The site on this target, a transmembrane protein 256 homolog from Rhabditida, poses a problem of mixed chemistry. Its helices expose leucine, isoleucine and phenylalanine side chains with basic residues nearby, and a binder has to settle against both kinds of surface. The binder here is a three-helix minibinder of 71 residues. All structures and binding effects below are computed; none are measured.

Target sequence: MNVITDVICAIPATLEGYLPKAKVPVKEVHTVVQASVQMGPIIRLAGLSGAIAVGFGAYGSHAFRNQDIDERRKQAFETASRYHLLHSVALLGSTHARFPAITAGLFAAGIALFSGTIYHYSLTGKEDFRNLTPKGGICFILAWLSFLL

Starting binder sequence: SPEEEFREVLGSPDTFAKILIELSIAFVKAMKAAGASPEEIEKRETIVAAYMRQQGLSEDQVQEFLDGANA

Backbone model:
Amino acid sequence: MNVITDVICAIPATLEGYLPKAKVPVKEVHTVVQASVQMGPIIRLAGLSGAIAVGFGAYGSHAFRNQDIDERRKQAFETASRYHLLHSVALLGSTHARFPAITAGLFAAGIALFSGTIYHYSLTGKEDFRNLTPKGGICFILAWLSFLL
Amino acid sequence: SPEEEFREVLGSPDTFAKILIELSIAFVKAMKAAGASPEEIEKRETIVAAYMRQQGLSEDQVQEFLDGANA
């Protein structure tokens, strides 16, 4: 029981005076607690996004197989699904970024603006949100760059 | 073709450069708001500027980014 014990045994300042001193340095406890607070919502978002991306990939593969639909729309759906899944994994990895919330926000915005707008085009044939797709792509680029020090 | 036209919107040099500058400024400002030290900000600006140059942005465009990020 190391990491889980460390999180559970996180030491509020009020407990130090009434309990034996923790064996874990205060700096390590702060880091673990801080990471847990930031990681929980990010992990759930990435998990939900990834599950949706897998489902859309399966749907697109089946739904377009026997349809008389423009090949460009079929290819667009595959591209949207691929980028959605890839960046859902990247979103999960953002928990390791220097500023996890910023990196995760950029990946999530990228998924919505890039894959979301392409899904819309693929499924409806309409390009109502075409101007947002490049913004999503740049969000992805900046999110990836945010891992560099 | 519609596919090529769609890809051109994503890869248009002028559109790409303008969006990259705008979002890079917002990225640096978000890091400042999150409490990044001046040293951390400088490293991030250096990395983003290097990427901009690699993508063919002019020194005027890179300076536009740097000026906006420090406004």

Each variant is made from the reference, the best design so far, and compared with it.

The first replacement is E40Y in binder helix 3, where Glu40 forms a salt bridge with target Arg98. In this binder, E40Y is predicted to reduce binding. Tyr40 lies against target Arg98 and Phe99, the binder's N-terminus gains hydrogen bonds, and binder Ala30 leaves target Ile102. The new contacts apparently do not repay the lost charge pair.

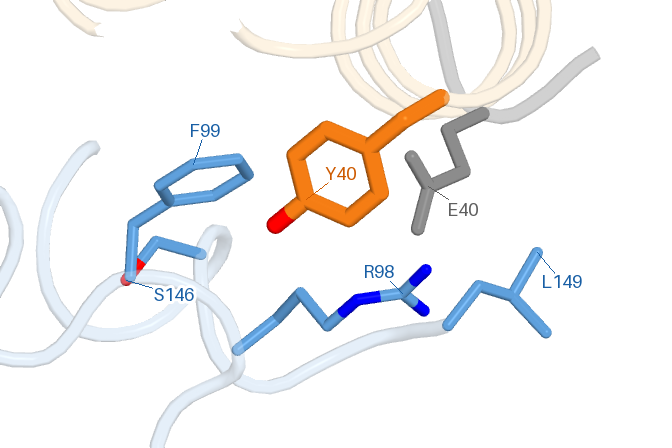
E40Y near target Arg98, Phe99, Ser146 and Leu149, with the old side chain gray, the new one orange and target residues blue. The close-ups each come from a single predicted structure, whose polar contacts are dashed; the text goes by what most predictions agree on, which may be fewer bonds.

A30V enlarges a helix 2 residue that rests on target Ile102. Provided A30V is present, the binder's hold is expected to loosen greatly. No reliable bound arrangement emerges. Possibly the space is too tight for a branched side chain, and valine also suits a helix less well than alanine.

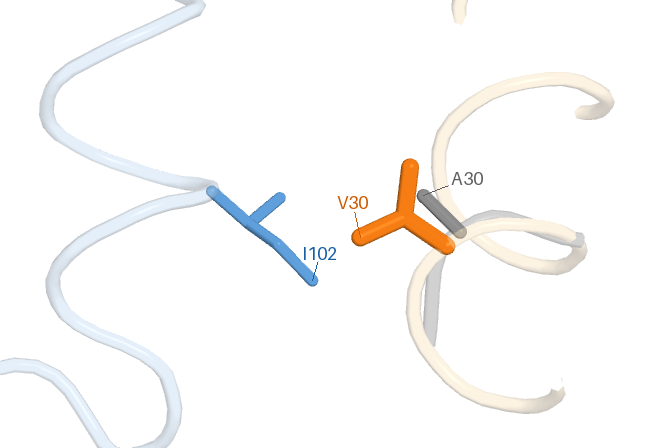
A30V, overlaid on the reference pose, beside target Ile102.

I19F changes a helix 2 residue that touches target Pro134, Lys135 and Ile138. The predicted effect is strongly unfavorable for binding. The variant cannot be placed on the target with confidence, so crowding by the rigid ring is only a plausible explanation.

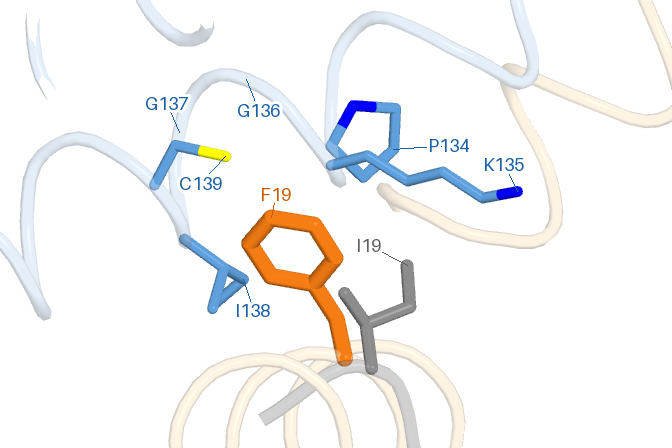
I19F, overlaid on the reference pose, with the target stretch from Pro134 to Cys139.

E40Y and Y51E come together, replacing the partner of target Arg98 and a tyrosine that covers target Ile141 and Leu145. This pair within the binding region heavily disfavors modelled binding, and the pose is uncertain. E40Y alone costs less, which suggests that Y51E adds a penalty, perhaps by bringing a charge to a nonpolar patch.

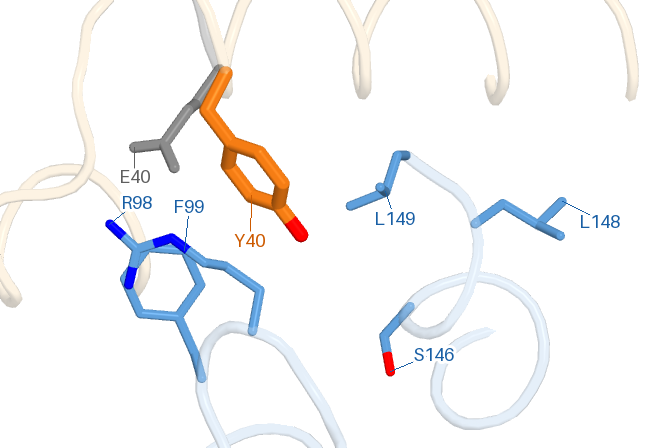
E40Y from the double variant, overlaid on the reference pose, near target Arg98, Phe99, Leu148 and Leu149.

R44P falls in helix 3, where binder Arg44 leans on target Leu149. Predicted binding under R44P is impaired. There is no dependable complex to inspect, but proline lacks the backbone amide hydrogen that a helix uses and probably distorts this one.

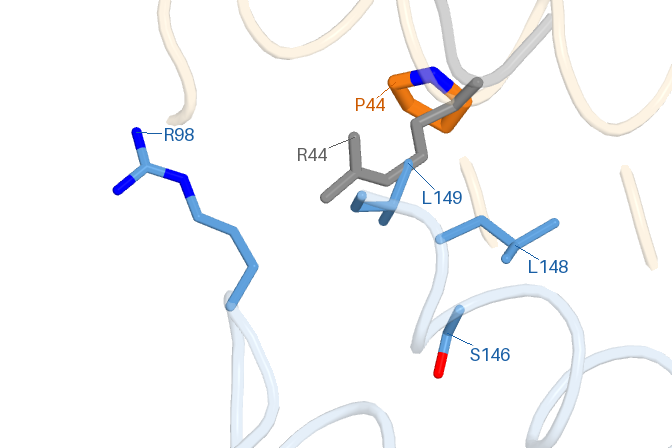
R44P with target Arg98, Ser146, Leu148 and Leu149.

E40K reverses the charge of the residue paired with target Arg98. With E40K on the binder, computed binding is down against the reference, which is still the starting design. The placement is unresolved; trading attraction for repulsion beside the arginine is a likely cause of the decline.

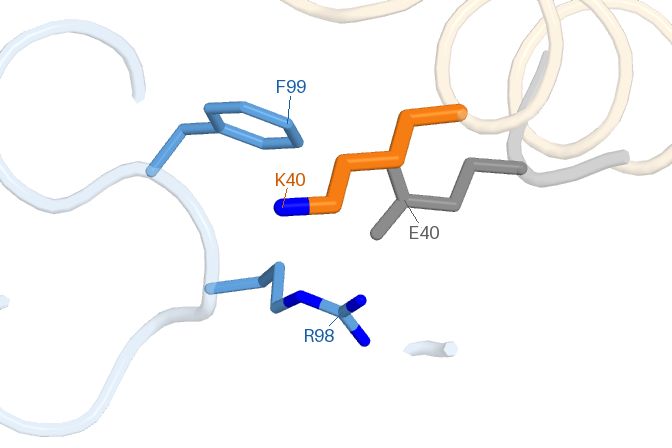
E40K beside target Arg98 and Phe99.

I19N puts a polar amide in place of the isoleucine that meets target Pro134, Lys135 and Ile138. In this binder, I19N boosts predicted binding by a large margin and is carried forward. Asn19 hydrogen-bonds to target Lys135, binder Glu22 gains a salt bridge to the same lysine, and binder Phe27 reaches target Leu142. The lysine seems better served by polar partners than by isoleucine or phenylalanine.

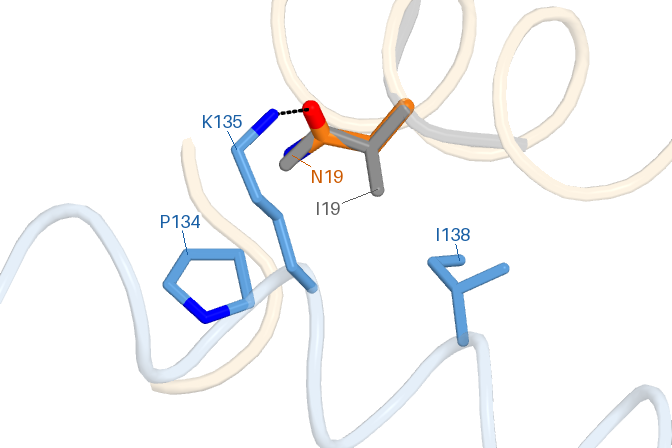
I19N, with the earlier binder overlaid on the variant's pose, near target Pro134, Lys135 and Ile138.

L10S and R44V are made together. In the reference, Leu10 of helix 1 contacts target Gly137, and Arg44 contacts target Leu149. Provided both replacements are present, the hold is expected to tighten greatly, and both enter the reference. Ser10 only grazes target Pro134, while Val44 stays on target Leu149. Binder Phe16 gains target Ile141, binder Met31 trades target Ile102 for Leu149, and binder Lys43 hydrogen-bonds to the backbone of target Leu148. Removing a positive charge near target Arg98 may help, as may trimming helix 1, but their contributions cannot be separated.

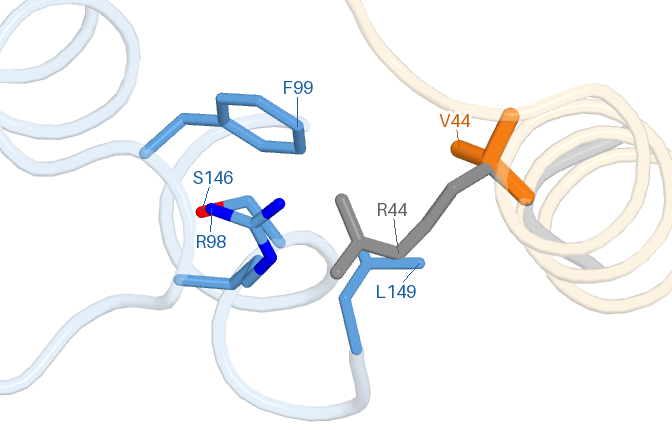
R44V from the double variant, with target Arg98, Phe99, Ser146 and Leu149.

F6A removes a helix 1 ring that now sits against target Phe114, Gly137 and Ile141. The computed effect is roughly neutral for binding, and the reference stands. Ala6 makes no consistent target contact, and binder Val9 loses target Thr133. The contacts do not explain why these losses cost so little.

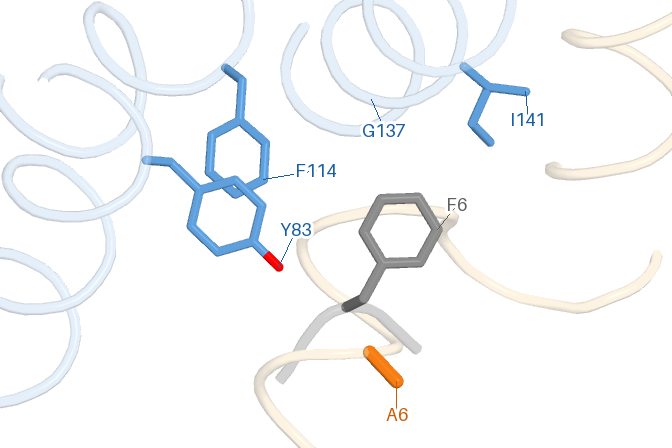
F6A with target Tyr83, Phe114, Gly137 and Ile141.

Y51N shortens the helix 3 side chain spanning target Ile141 and Leu145. Although within the binding region, it has an essentially neutral influence on predicted binding and is not kept. Asn51 still touches target Leu145. Binder Phe16 loses target Ile141, and binder Asn19 and Glu22 lose their polar bonds to target Lys135, though Asn19 remains against it. The ring appears dispensable, and those bonds may not be the whole reason for the benefit of I19N.

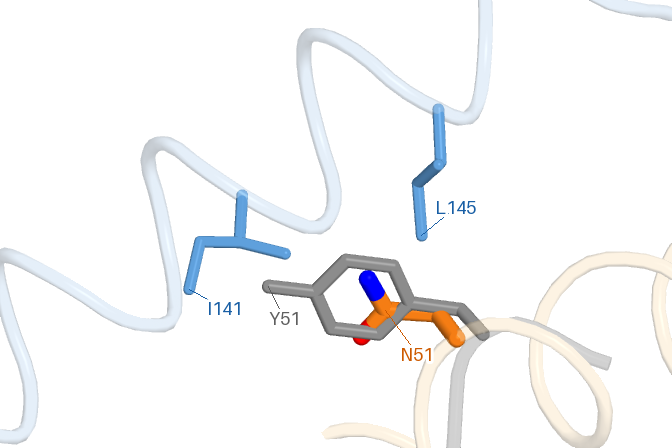
Y51N beside target Ile141 and Leu145.

K43W replaces a helix 3 lysine that hydrogen-bonds to the backbone of target Leu148 and Leu149 and lies along the latter. Modelled binding under K43W is impaired. Trp43 retains the bond to Leu148 and the nonpolar contact with Leu149, but not the bond to Leu149. Binder Phe6 also loses target Gly137, and binder Glu40 loses target Phe99. Because Leu149 ends the target chain, a flexible cation may suit its terminal carboxylate better than an indole does.

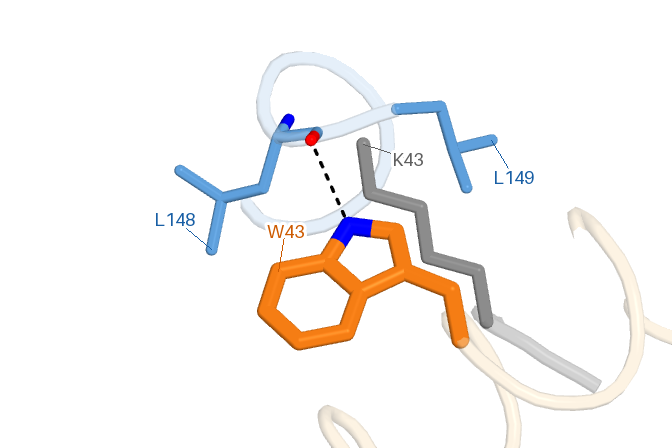
K43W beside target Leu148 and Leu149.

F27Y adds a hydroxyl to the helix 2 ring nestled among target Ile102, Leu106, Leu142 and Ser146. With F27Y on the binder, predicted binding is about flat against the reference, so Phe27 stays. Tyr27 meets the same residues, while binder Glu40 and Val44 lose target Phe99 and Leu149, respectively. The shared aromatic ring probably does the work.

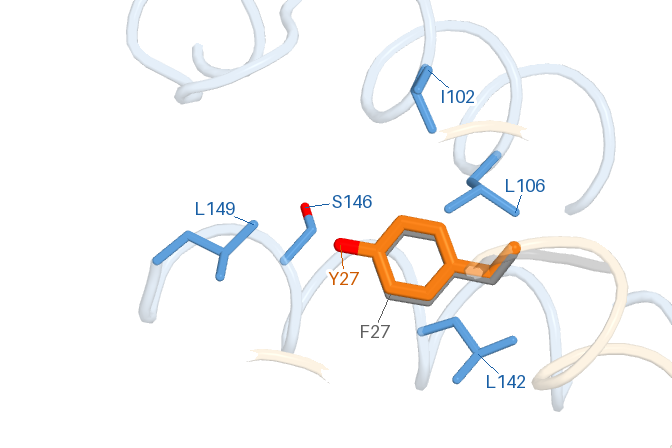
F27Y among target Ile102, Leu106, Leu142, Ser146 and Leu149.

E5N neutralizes a helix 1 glutamate that touches target Thr79 and forms a salt bridge with target Arg82. In this binder, E5N does not appreciably alter computed binding and is not adopted. Asn5 merely brushes target Gln75 and Thr79. The salt bridge may be worth little, as is common where water competes for the charges.

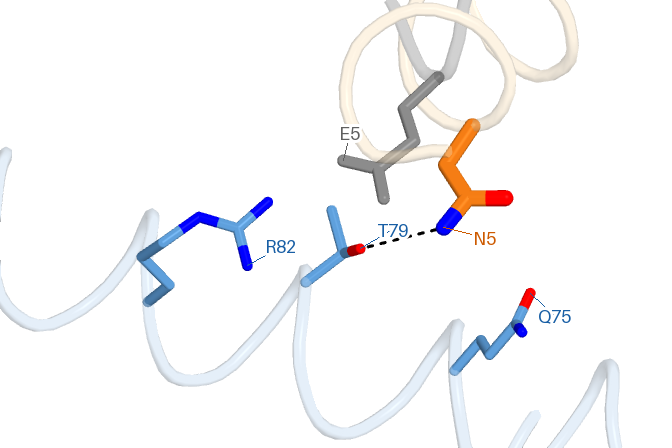
E5N with target Gln75, Thr79 and Arg82.

E40D shortens the acidic side chain that pairs with target Arg98 and touches target Phe99. Provided E40D is present, the hold is expected to stay much the same, and the reference keeps Glu40. Asp40 preserves both interactions; binder Met31 regains target Ile102 as binder Ala34 leaves target Phe99. Taken with the tyrosine and lysine variants, this suggests that negative charge matters more here than length.

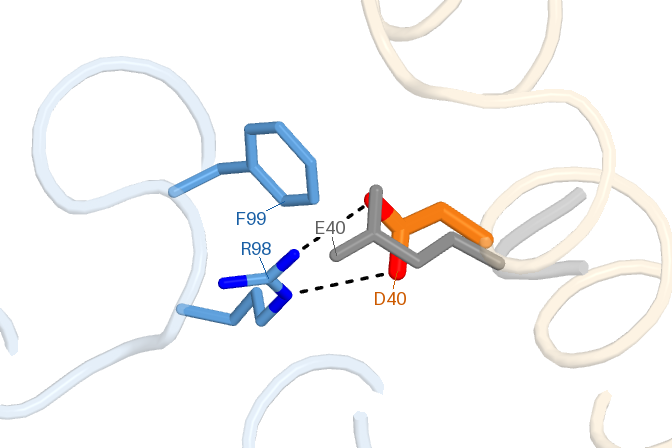
E40D beside target Arg98 and Phe99.

F6L substitutes an aliphatic side chain for the ring on target Phe114, Gly137 and Ile141. The predicted effect is about neutral for binding, and Phe6 remains. Leu6 finds no lasting contact, and binder Val9 again parts from target Thr133. As with alanine, the result implies that the ring adds little net benefit.

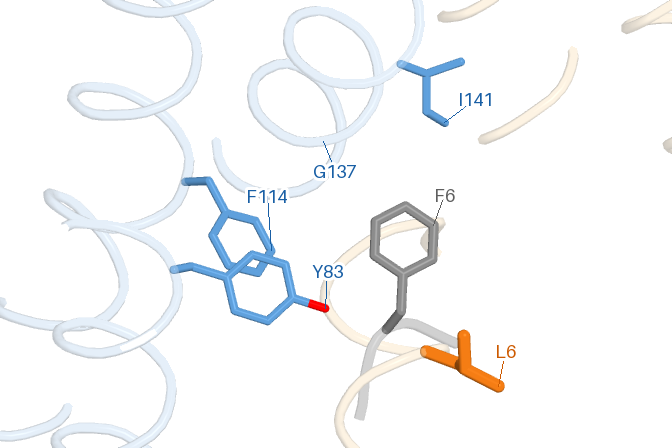
F6L with target Tyr83, Phe114, Gly137 and Ile141.

V9Y enlarges a helix 1 residue that touches target Phe114 and Thr133. This replacement within the binding region favors predicted binding and is carried forward. Tyr9 keeps both neighbors and extends to target Ile118, so the gain likely comes from covering nonpolar surface beyond the reach of valine.

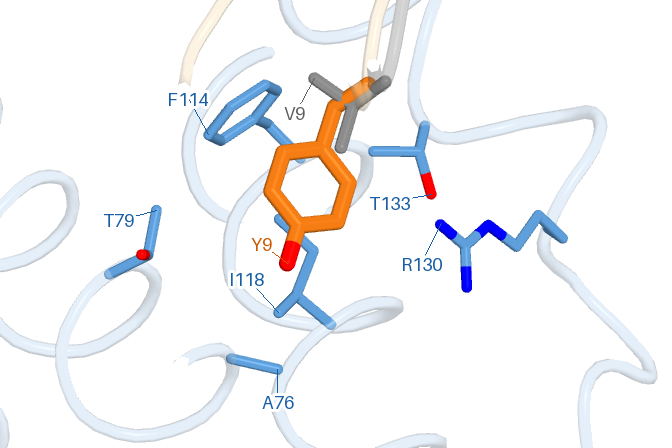
V9Y with target Ala76, Thr79, Phe114, Ile118, Arg130 and Thr133.

The best design overall carries V9Y, L10S, I19N and R44V. Its predicted binding is far better than that of the start, and its interface is modelled with confidence.

Final binder sequence: SPEEEFREYSGSPDTFAKNLIELSIAFVKAMKAAGASPEEIEKVETIVAAYMRQQGLSEDQVQEFLDGANA

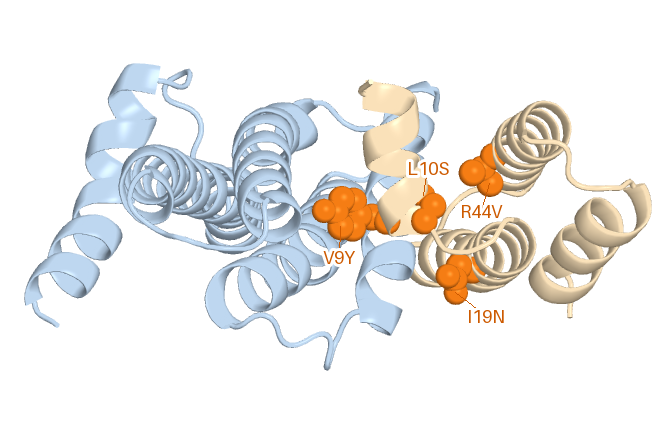
The final complex, with the target pale blue, the binder pale orange and side chains that differ from the start as orange spheres.

The predictions favor a binder with a nonpolar center and polar partners for target Arg98 and Lys135. In helix 2, binder Phe16, Leu20 and Leu23 cover target Ile138, and an aromatic ring at position 27 lies among target Ile102, Leu106 and Leu142. Around that center, they favor asparagine at binder position 19 facing target Lys135, an acid of either length at 40 facing target Arg98, lysine at 43 by the target's C-terminus, and tyrosine at 9 reaching target Ile118. Binder Ser10 and Val44 are supported only as a pair.

Binder positions 5, 6 and 51 tolerate the smaller, uncharged residues tried. The predictions argue against valine at 30, phenylalanine at 19, tyrosine or lysine at 40, tryptophan at 43, proline at 44 and, less certainly, an acid at 51 beside the target's nonpolar surface.